# A two-helix minibinder on the face of shikimate kinase

## The starting interface

The target is bacterial shikimate kinase, an enzyme that phosphorylates shikimate on the route to the aromatic amino acids. The binder is a minibinder of 85 residues.

Target sequence: MSSYLITGDSGSGKTSVIWELEKRGYTAYNTDDLPVTRLENELGQPVDWPPPPVDWSKYGWNWQEKDLREILDSDETVFVGALASNQDRFFSWFTKIFVLLVDTETLRHRILSRTDHDFGKDPQELQNILERHAQLQEELLAAPGAMAIDAQRSLDSVVRDIISAIELG

Starting design: SEEALAASSRYSARKLHEYQRAKALDPNLSADKERRLEQAVKSSVKLQIRLLRKRGYNAKADSVEAGRNAFLDGGDMDALMRALA

Predicted structure:
Amino acid sequence: MSSYLITGDSGSGKTSVIWELEKRGYTAYNTDDLPVTRLENELGQPVDWPPPPVDWSKYGWNWQEKDLREILDSDETVFVGALASNQDRFFSWFTKIFVLLVDTETLRHRILSRTDHDFGKDPQELQNILERHAQLQEELLAAPGAMAIDAQRSLDSVVRDIISAIELG
Amino acid sequence: SEEALAASSRYSARKLHEYQRAKALDPNLSADKERRLEQAVKSSVKLQIRLLRKRGYNAKADSVEAGRNAFLDGGDMDALMRALA
Repeated sequence: MSSYLITGDSGSGKTSVIWELEKRGYTAYNTDDLPVTRLENELGQPVDWPPPPVDWSKYGWNWQEKDLREILDSDETVFVGALASNQDRFFSWFTKIFVLLVDTETLRHRILSRTDHDFGKDPQELQNILERHAQLQEELLAAPGAMAIDAQRSLDSVVRDIISAIELG
Repeated sequence: SEEALAASSRYSARKLHEYQRAKALDPNLSADKERRLEQAVKSSVKLQIRLLRKRGYNAKADSVEAGRNAFLDGGDMDALMRALA
């Protein structure tokens, strides 16, 4: 069966899209909510979060290969929402990769206004995220077969485009 | 692997405990945070049921599924906690 990655920067709407897909009856996981993703040091050992800003040259928010395989080994279509540090190692495991795009202004607003968690609210962390945002989006779109999704539209429109793309191939 | 099953069970129980604590003790619990905590329980239990069925533990999978349904339909956190034990 087919598996799909929904990726994008923090604040792009990955969680909302995953939850809406689940509400519509699809099997969908935000891997940030599962043990499949953990913070690791340079030696691949699990560690606690350092104080922000995180030095991503020394840490990775990494998918664990065996756990990801368990999630994707399914008789049904599976959606995965994530921005994992090592996700490029696994792009070939997905039938299609959707990249949620937002402009930097929208990203800043969404990070600062959300109430479900605080990642990105530290002033230096926020600046780091905003400075790399455009480059990150270009890197994600370079993934083989990646499809851009304008995530500044309504949740219904975003999810409908994703569903239409998997139905049309 | 049995290690993946054990990790999944501990994670599901931890997420349910986080939800229970927030509902009982956090006077500032926002609807969005409550929803995120509830979705973390739902997602982790869904994965656990899949892992149990892949290993052929269907009686346990049925039990966890019943506990999940009692939780989602009627808020019965104790039923789900017992099923996860």

Two binder helices meet the target. On helix 1, Tyr11 rests against the target's Asp33, Leu34 and Pro35 and hydrogen-bonds to the backbone of the first two. Helix 2 supplies the rest. Its Asp32 hydrogen-bonds to the target's Thr115, while Arg35, Arg36 and Gln39 lie against the target's Trp19. Arg36 also forms salt bridges with the target's Asp33 and Asp116. Further along, Lys46 pairs with the target's Glu22, Leu47 fills a nonpolar patch of Tyr29, Leu34 and Ile71, and Arg50, Lys54 and Arg55 reach the acidic stretch around Glu70 and Asp73.

Everything reported here, structures and outcomes alike, is a prediction model's reading of the interface, not a laboratory measurement. Each round is compared with the baseline, the best design so far.

## Helix 2 beside Trp19 and Asp33

The first round makes the mutation Arg36→Ile. It underperforms the baseline in silico, and the starting design stands. Arg36 touches the target's Trp19 and Asp116 and pairs with Asp33 and Asp116; the model does not settle on a position for Ile36. The likely cost is the positive charge, which isoleucine cannot offer to two acidic residues.

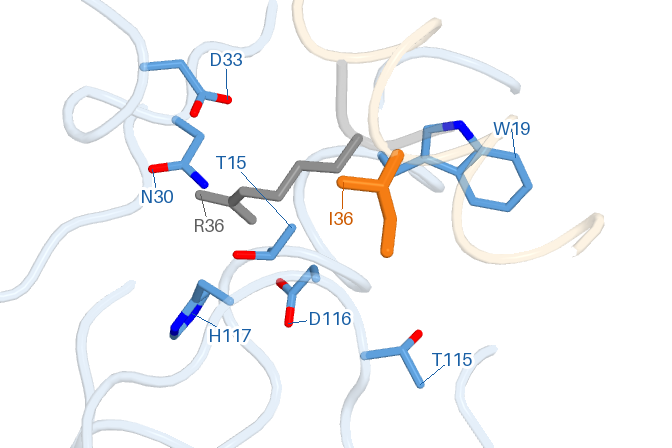
Close-up of Arg36→Ile, with the old side chain in gray, the new one in orange and target residues including Trp19, Asp33 and Asp116 in blue. Dashes in these pictures mark polar contacts in a single prediction; the text counts only contacts that most of the models share.

Round two turns to the neighboring contact with Gln39→Asn. Predicted binding is unchanged, and the baseline stays. Gln39 lies against the target's Trp19, whereas the shorter Asn39 has no reliably placed side chain. Asparagine keeps the polar amide, which may be why the change is tolerated.

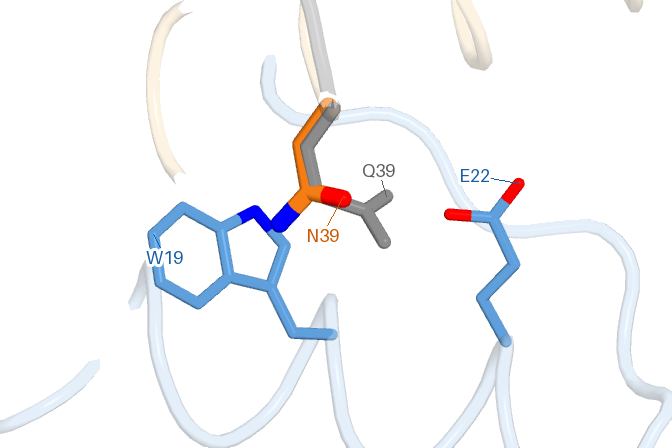
Close-up of Gln39→Asn, with the target's Trp19 and Glu22.

Round three returns to position 36 with Arg36→Thr. The modelled interface deteriorates, so the mutation is dropped. Threonine is polar, unlike isoleucine, yet its position is equally uncertain in the model. Since it too is uncharged, the result fits the idea that charge matters beside the target's Asp33 and Asp116.

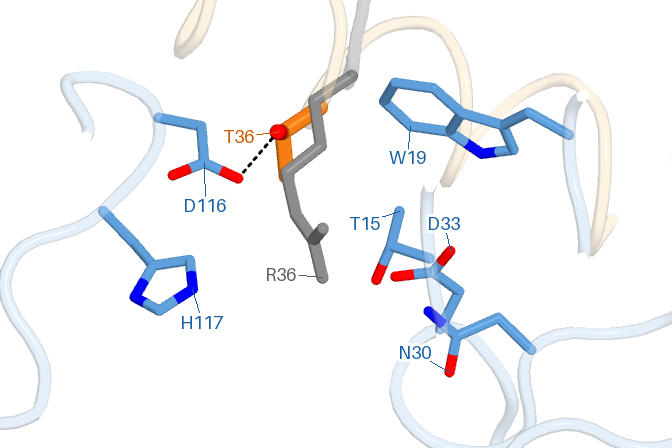
Close-up of Arg36→Thr, with target residues including Trp19, Asp33 and Asp116.

In round four the mutation is Ser43→Ala. Predicted affinity holds level, and the baseline is kept. Ser43 only grazes the target's Glu22, Tyr29 and Leu34; Ala43 makes similarly slight contact with Tyr29, Asp33 and Leu34. With so little contact on either side of the change, a neutral result is unsurprising.

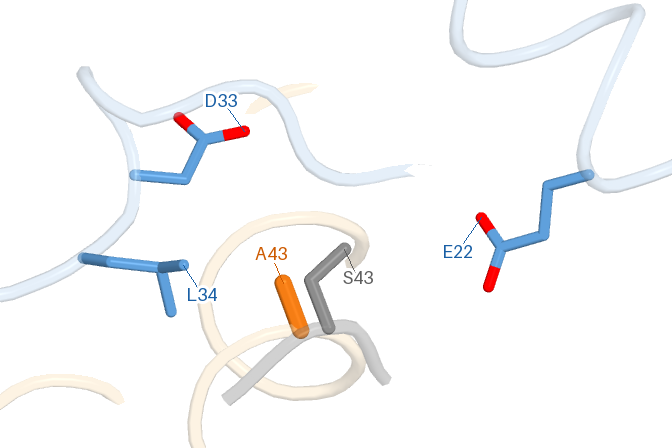
Close-up of Ser43→Ala, with the target's Glu22, Asp33 and Leu34.

## Helix 1 over Pro35

Round five combines Ala7→Glu and Tyr11→Phe. The pair outperforms the baseline in silico and becomes the new one. Ala7 has no steady contact, while Glu7 lies against the target's Pro35, though uncomfortably near the like-charged Asp67. Phe11 gives up tyrosine's hydrogen bonds to the backbone of the target's Asp33 and Leu34 but still covers Asp33, Leu34 and Pro35. The retained aromatic ring may make that loss bearable; the gain itself cannot be assigned to either mutation.

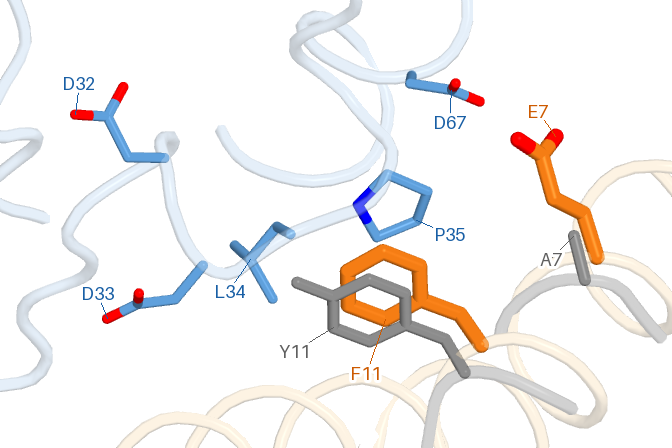
Close-up of Tyr11→Phe and Ala7→Glu, with target residues including Asp33, Leu34, Pro35 and Asp67.

## Helix 2 from Thr115 to Asp33

Round six tests Gln39→Ile on the new baseline. It is computed to be unfavorable and is not carried forward. Ile39 still rests on the target's Trp19, and Arg50 even gains a hydrogen bond to the backbone of Asp73. Contact with the tryptophan is therefore not the whole story; losing the polar amide is a plausible cost.

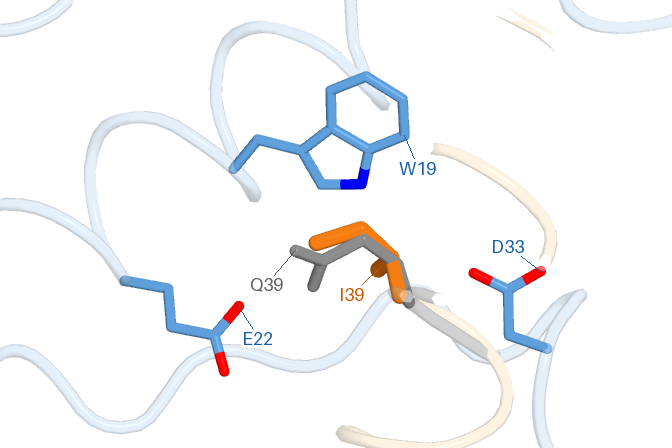
Close-up of Gln39→Ile, with the target's Trp19, Glu22 and Asp33.

Round seven pairs Asp32→Phe with Arg36→Leu. Predicted affinity decreases sharply, and the baseline remains. Before the change, Asp32 hydrogen-bonds to the target's Thr115, and Arg36 hydrogen-bonds to Thr15 while pairing with Asp33 and Asp116. Neither replacement has a dependable position. Two charged side chains give way to nonpolar ones, a likely penalty in this polar area, but their separate shares are unknown.

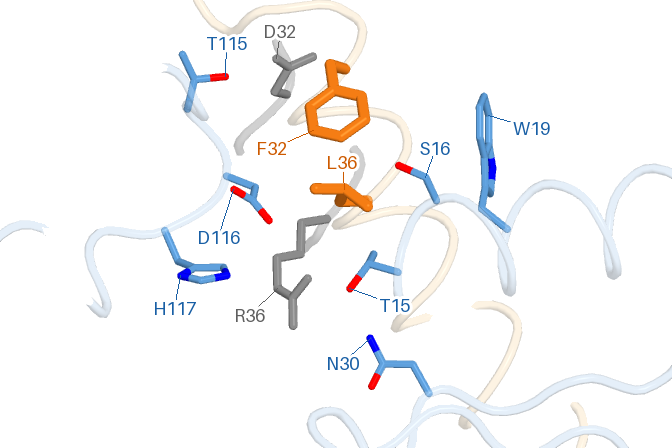
Close-up of Arg36→Leu and Asp32→Phe, with target residues including Trp19, Thr115 and Asp116.

Round eight introduces Ala40→Pro. Predicted binding is greatly improved, and Pro40 enters the baseline. Both residues sit against the target's Asp33. Elsewhere the model loses a hydrogen bond from Ser30 to the backbone of Thr115, and salt bridges from Arg36 to Asp33 and from Lys54 to Glu70. The contacts do not explain the gain, which is all the more striking because proline is usually awkward within a helix.

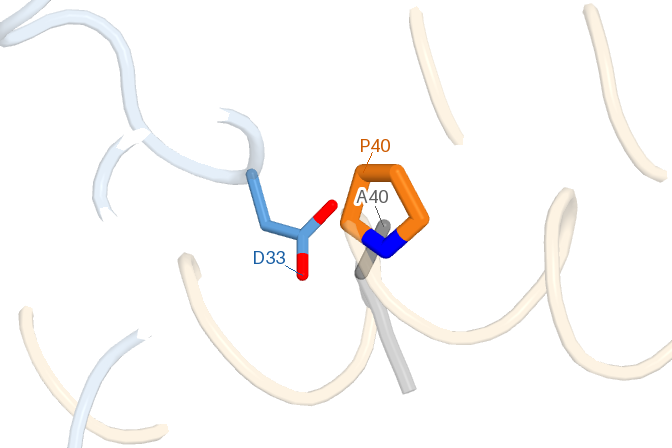
Close-up of Ala40→Pro, with the target's Asp33.

## Both helices, from Trp19 to Glu70

Round nine joins Ala4→Tyr on helix 1 to Gln39→Ile on helix 2. Together they underperform by a wide margin in silico, and the baseline is unchanged. Tyr4 gains contact with the target's Asp67 and Glu70, and the backbone of Ser1 hydrogen-bonds to Glu70. Ile39 keeps Trp19 but loses the contact Gln39 now has with Asp33. Isoleucine was already unfavorable alone at position 39; how much Tyr4 adds is unresolved.

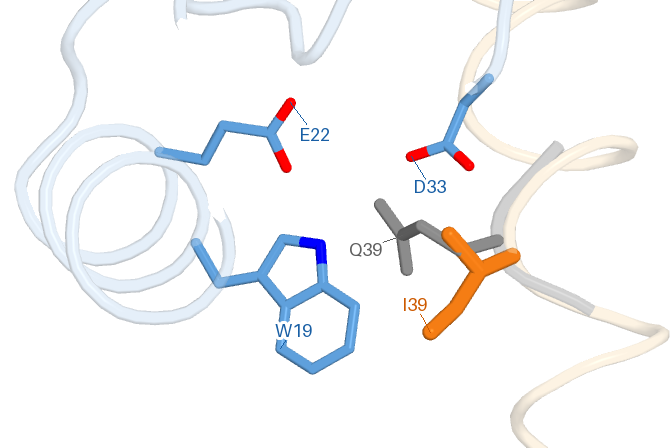
Close-up of Gln39→Ile, with the target's Trp19, Glu22 and Asp33.

In round ten, Ser8→Asn is the only mutation. Predicted affinity increases, and Asn8 is carried forward. Ser8 has no steady contact, whereas Asn8 reaches the target's Pro35, which Glu7 also touches in this model. The backbone of Ser1 gains a hydrogen bond to Glu70. A larger side chain that can cover more of Pro35 is a reasonable explanation.

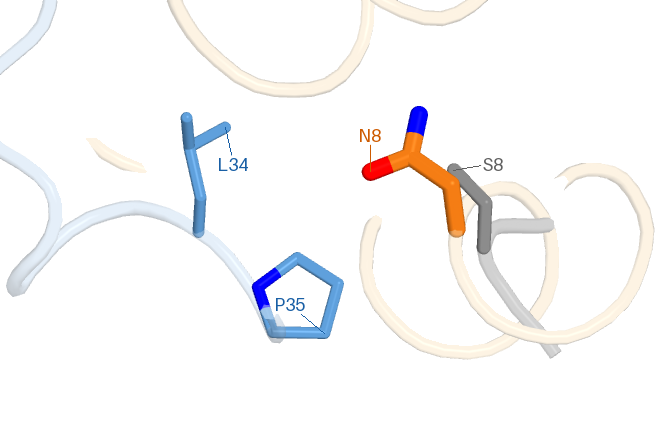
Close-up of Ser8→Asn, with the target's Leu34 and Pro35.

Round eleven brings Gln39→Trp and Leu51→Gln. The modelled interface deteriorates, and both are set aside. Trp39 spreads over the target's Trp19, Glu22 and Asp33, but Gln39's hydrogen bond to Glu22 disappears. Gln51 makes only slight contact with Glu70, where Leu51 sat firmly. Nearby contacts also shift, with Lys46 leaving Tyr29. Broader aromatic cover evidently does not rescue the pair, and the blame cannot be divided.

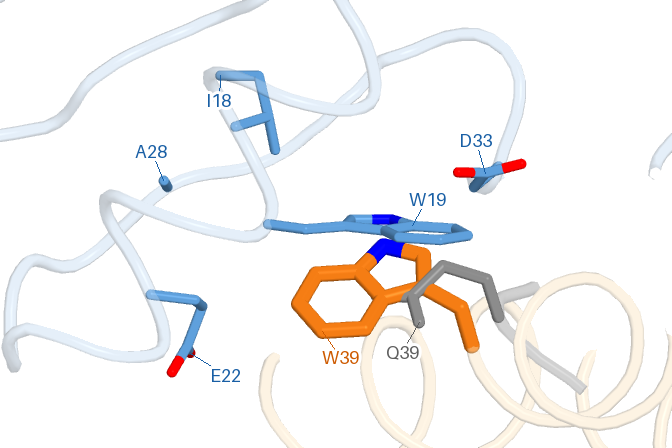
Close-up of Gln39→Trp, with target residues including Trp19, Glu22 and Asp33.

Round twelve changes three positions: Ala4→Ser, Ser9→Gln and Leu51→Met. The combination is computed to be favorable and forms the new baseline. Ser4 hydrogen-bonds to the target's Asp67 and rests on Glu70, which Ala4 only brushed. Met51 preserves leucine's contact with Glu70, Gln9 touches nothing steadily, and Glu7 gains a salt bridge with Lys66. The new polar contacts may help, but no single mutation can claim the result.

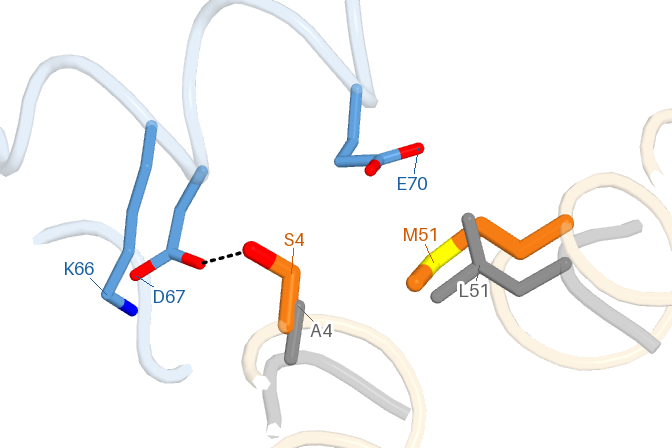
Close-up of Ala4→Ser and Leu51→Met, with the target's Lys66, Asp67 and Glu70.

Round thirteen tries Ala13→Ile with Gln39→Arg. Predicted binding is unchanged, so the baseline stays. Residue 13 has no steady contact in either form. Arg39 leaves the target's Trp19 but forms a salt bridge with Asp33, while Arg35 also loses Trp19. The new charge pairing may offset the lost contacts.

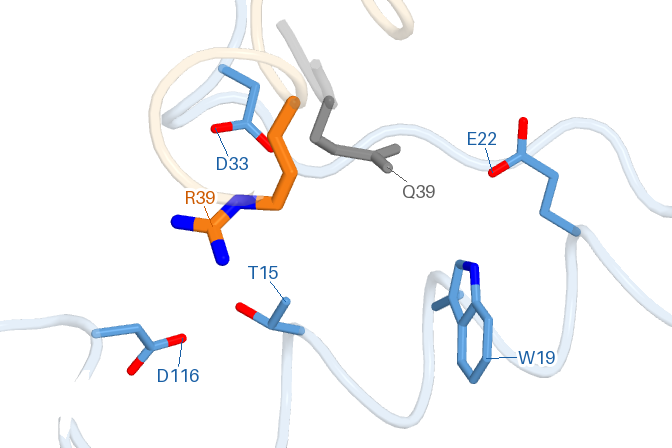
Close-up of Gln39→Arg, with target residues including Trp19, Glu22 and Asp33.

## Phe11 and the loop at Asp33

Round fourteen makes one mutation, Phe11→Leu. Predicted binding is strongly reduced, and Phe11 remains. Leu11 still meets the target's Leu34 and Pro35 but no longer Asp33; Ser4 also loses Glu70, and Gln39 loses Asp33. Leucine is nonpolar too, so the smaller, non-aromatic side chain is the likely weakness.

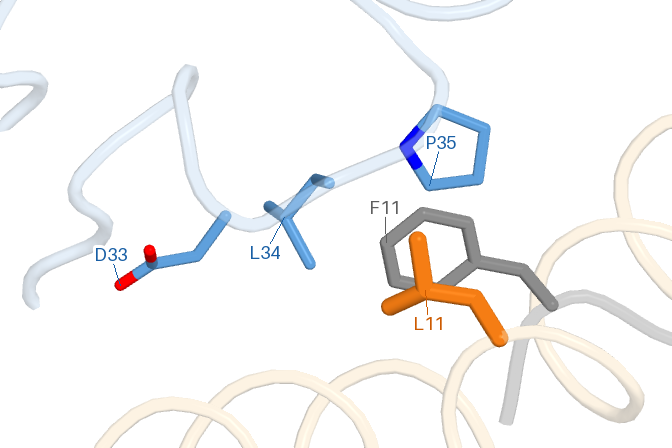
Close-up of Phe11→Leu, with the target's Asp33, Leu34 and Pro35.

## The arginines of helix 2

Round fifteen replaces three arginines: Arg35→Tyr, Arg36→His and Arg50→Trp. The set underperforms the baseline in silico and is rejected. Tyr35 keeps the target's Trp19, and His36 keeps Asp116 and His117 but not the hydrogen bond to Asp116's backbone. Trp50 moves to Ser74, abandoning Arg50's hydrogen bonds to Tyr29 and to the backbone of Glu70 and Ile71. Lost hydrogen bonding is a plausible cause, though the three effects remain entangled.

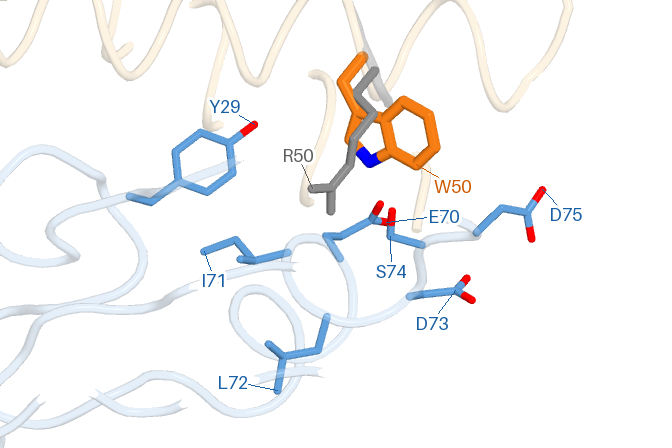
Close-up of Arg50→Trp, with target residues including Tyr29, Glu70, Ile71 and Ser74.

## The assembled interface

The best design overall is the baseline set in round twelve. It carries Ala4→Ser, Ala7→Glu, Ser8→Asn, Ser9→Gln, Tyr11→Phe, Ala40→Pro and Leu51→Met, and is predicted to be far better than the start.

Final design: SEESLAENQRFSARKLHEYQRAKALDPNLSADKERRLEQPVKSSVKLQIRMLRKRGYNAKADSVEAGRNAFLDGGDMDALMRALA

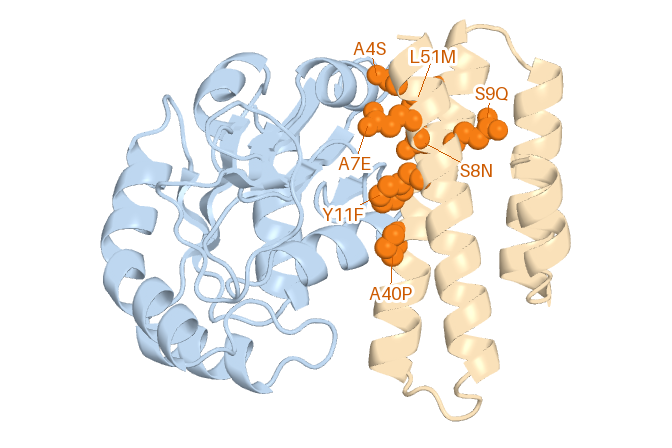
The whole final complex, with the target in pale blue, the binder in pale orange and the side chains that differ from the start as orange spheres.

## What this target wants from a binder

The predictions favor an aromatic residue at binder position 11, over the target's Asp33, Leu34 and Pro35: phenylalanine serves well, and leucine is a poor substitute. Asparagine at position 8 is favored beside Pro35. Proline at position 40 is strongly favored, for reasons the contacts leave open.

On helix 2, the predictions favor arginine at position 36, near the target's acidic Asp33 and Asp116; uncharged replacements lose out, though some were tested in company. Position 39 tolerates polar side chains, whereas isoleucine is unfavorable and tryptophan is doubtful. Keeping Asp32 near Thr115 and Arg50 near Tyr29 and Glu70 looks prudent, although neither was tested alone.

Small polar or acidic residues at positions 4 and 7, near Lys66 and Asp67, and methionine at 51 belong to favorable combinations, so their individual value is unproven. The broad caution is against trading polar or charged side chains for nonpolar bulk around Trp19, Asp33 and Thr115, even where the contact with Trp19 survives.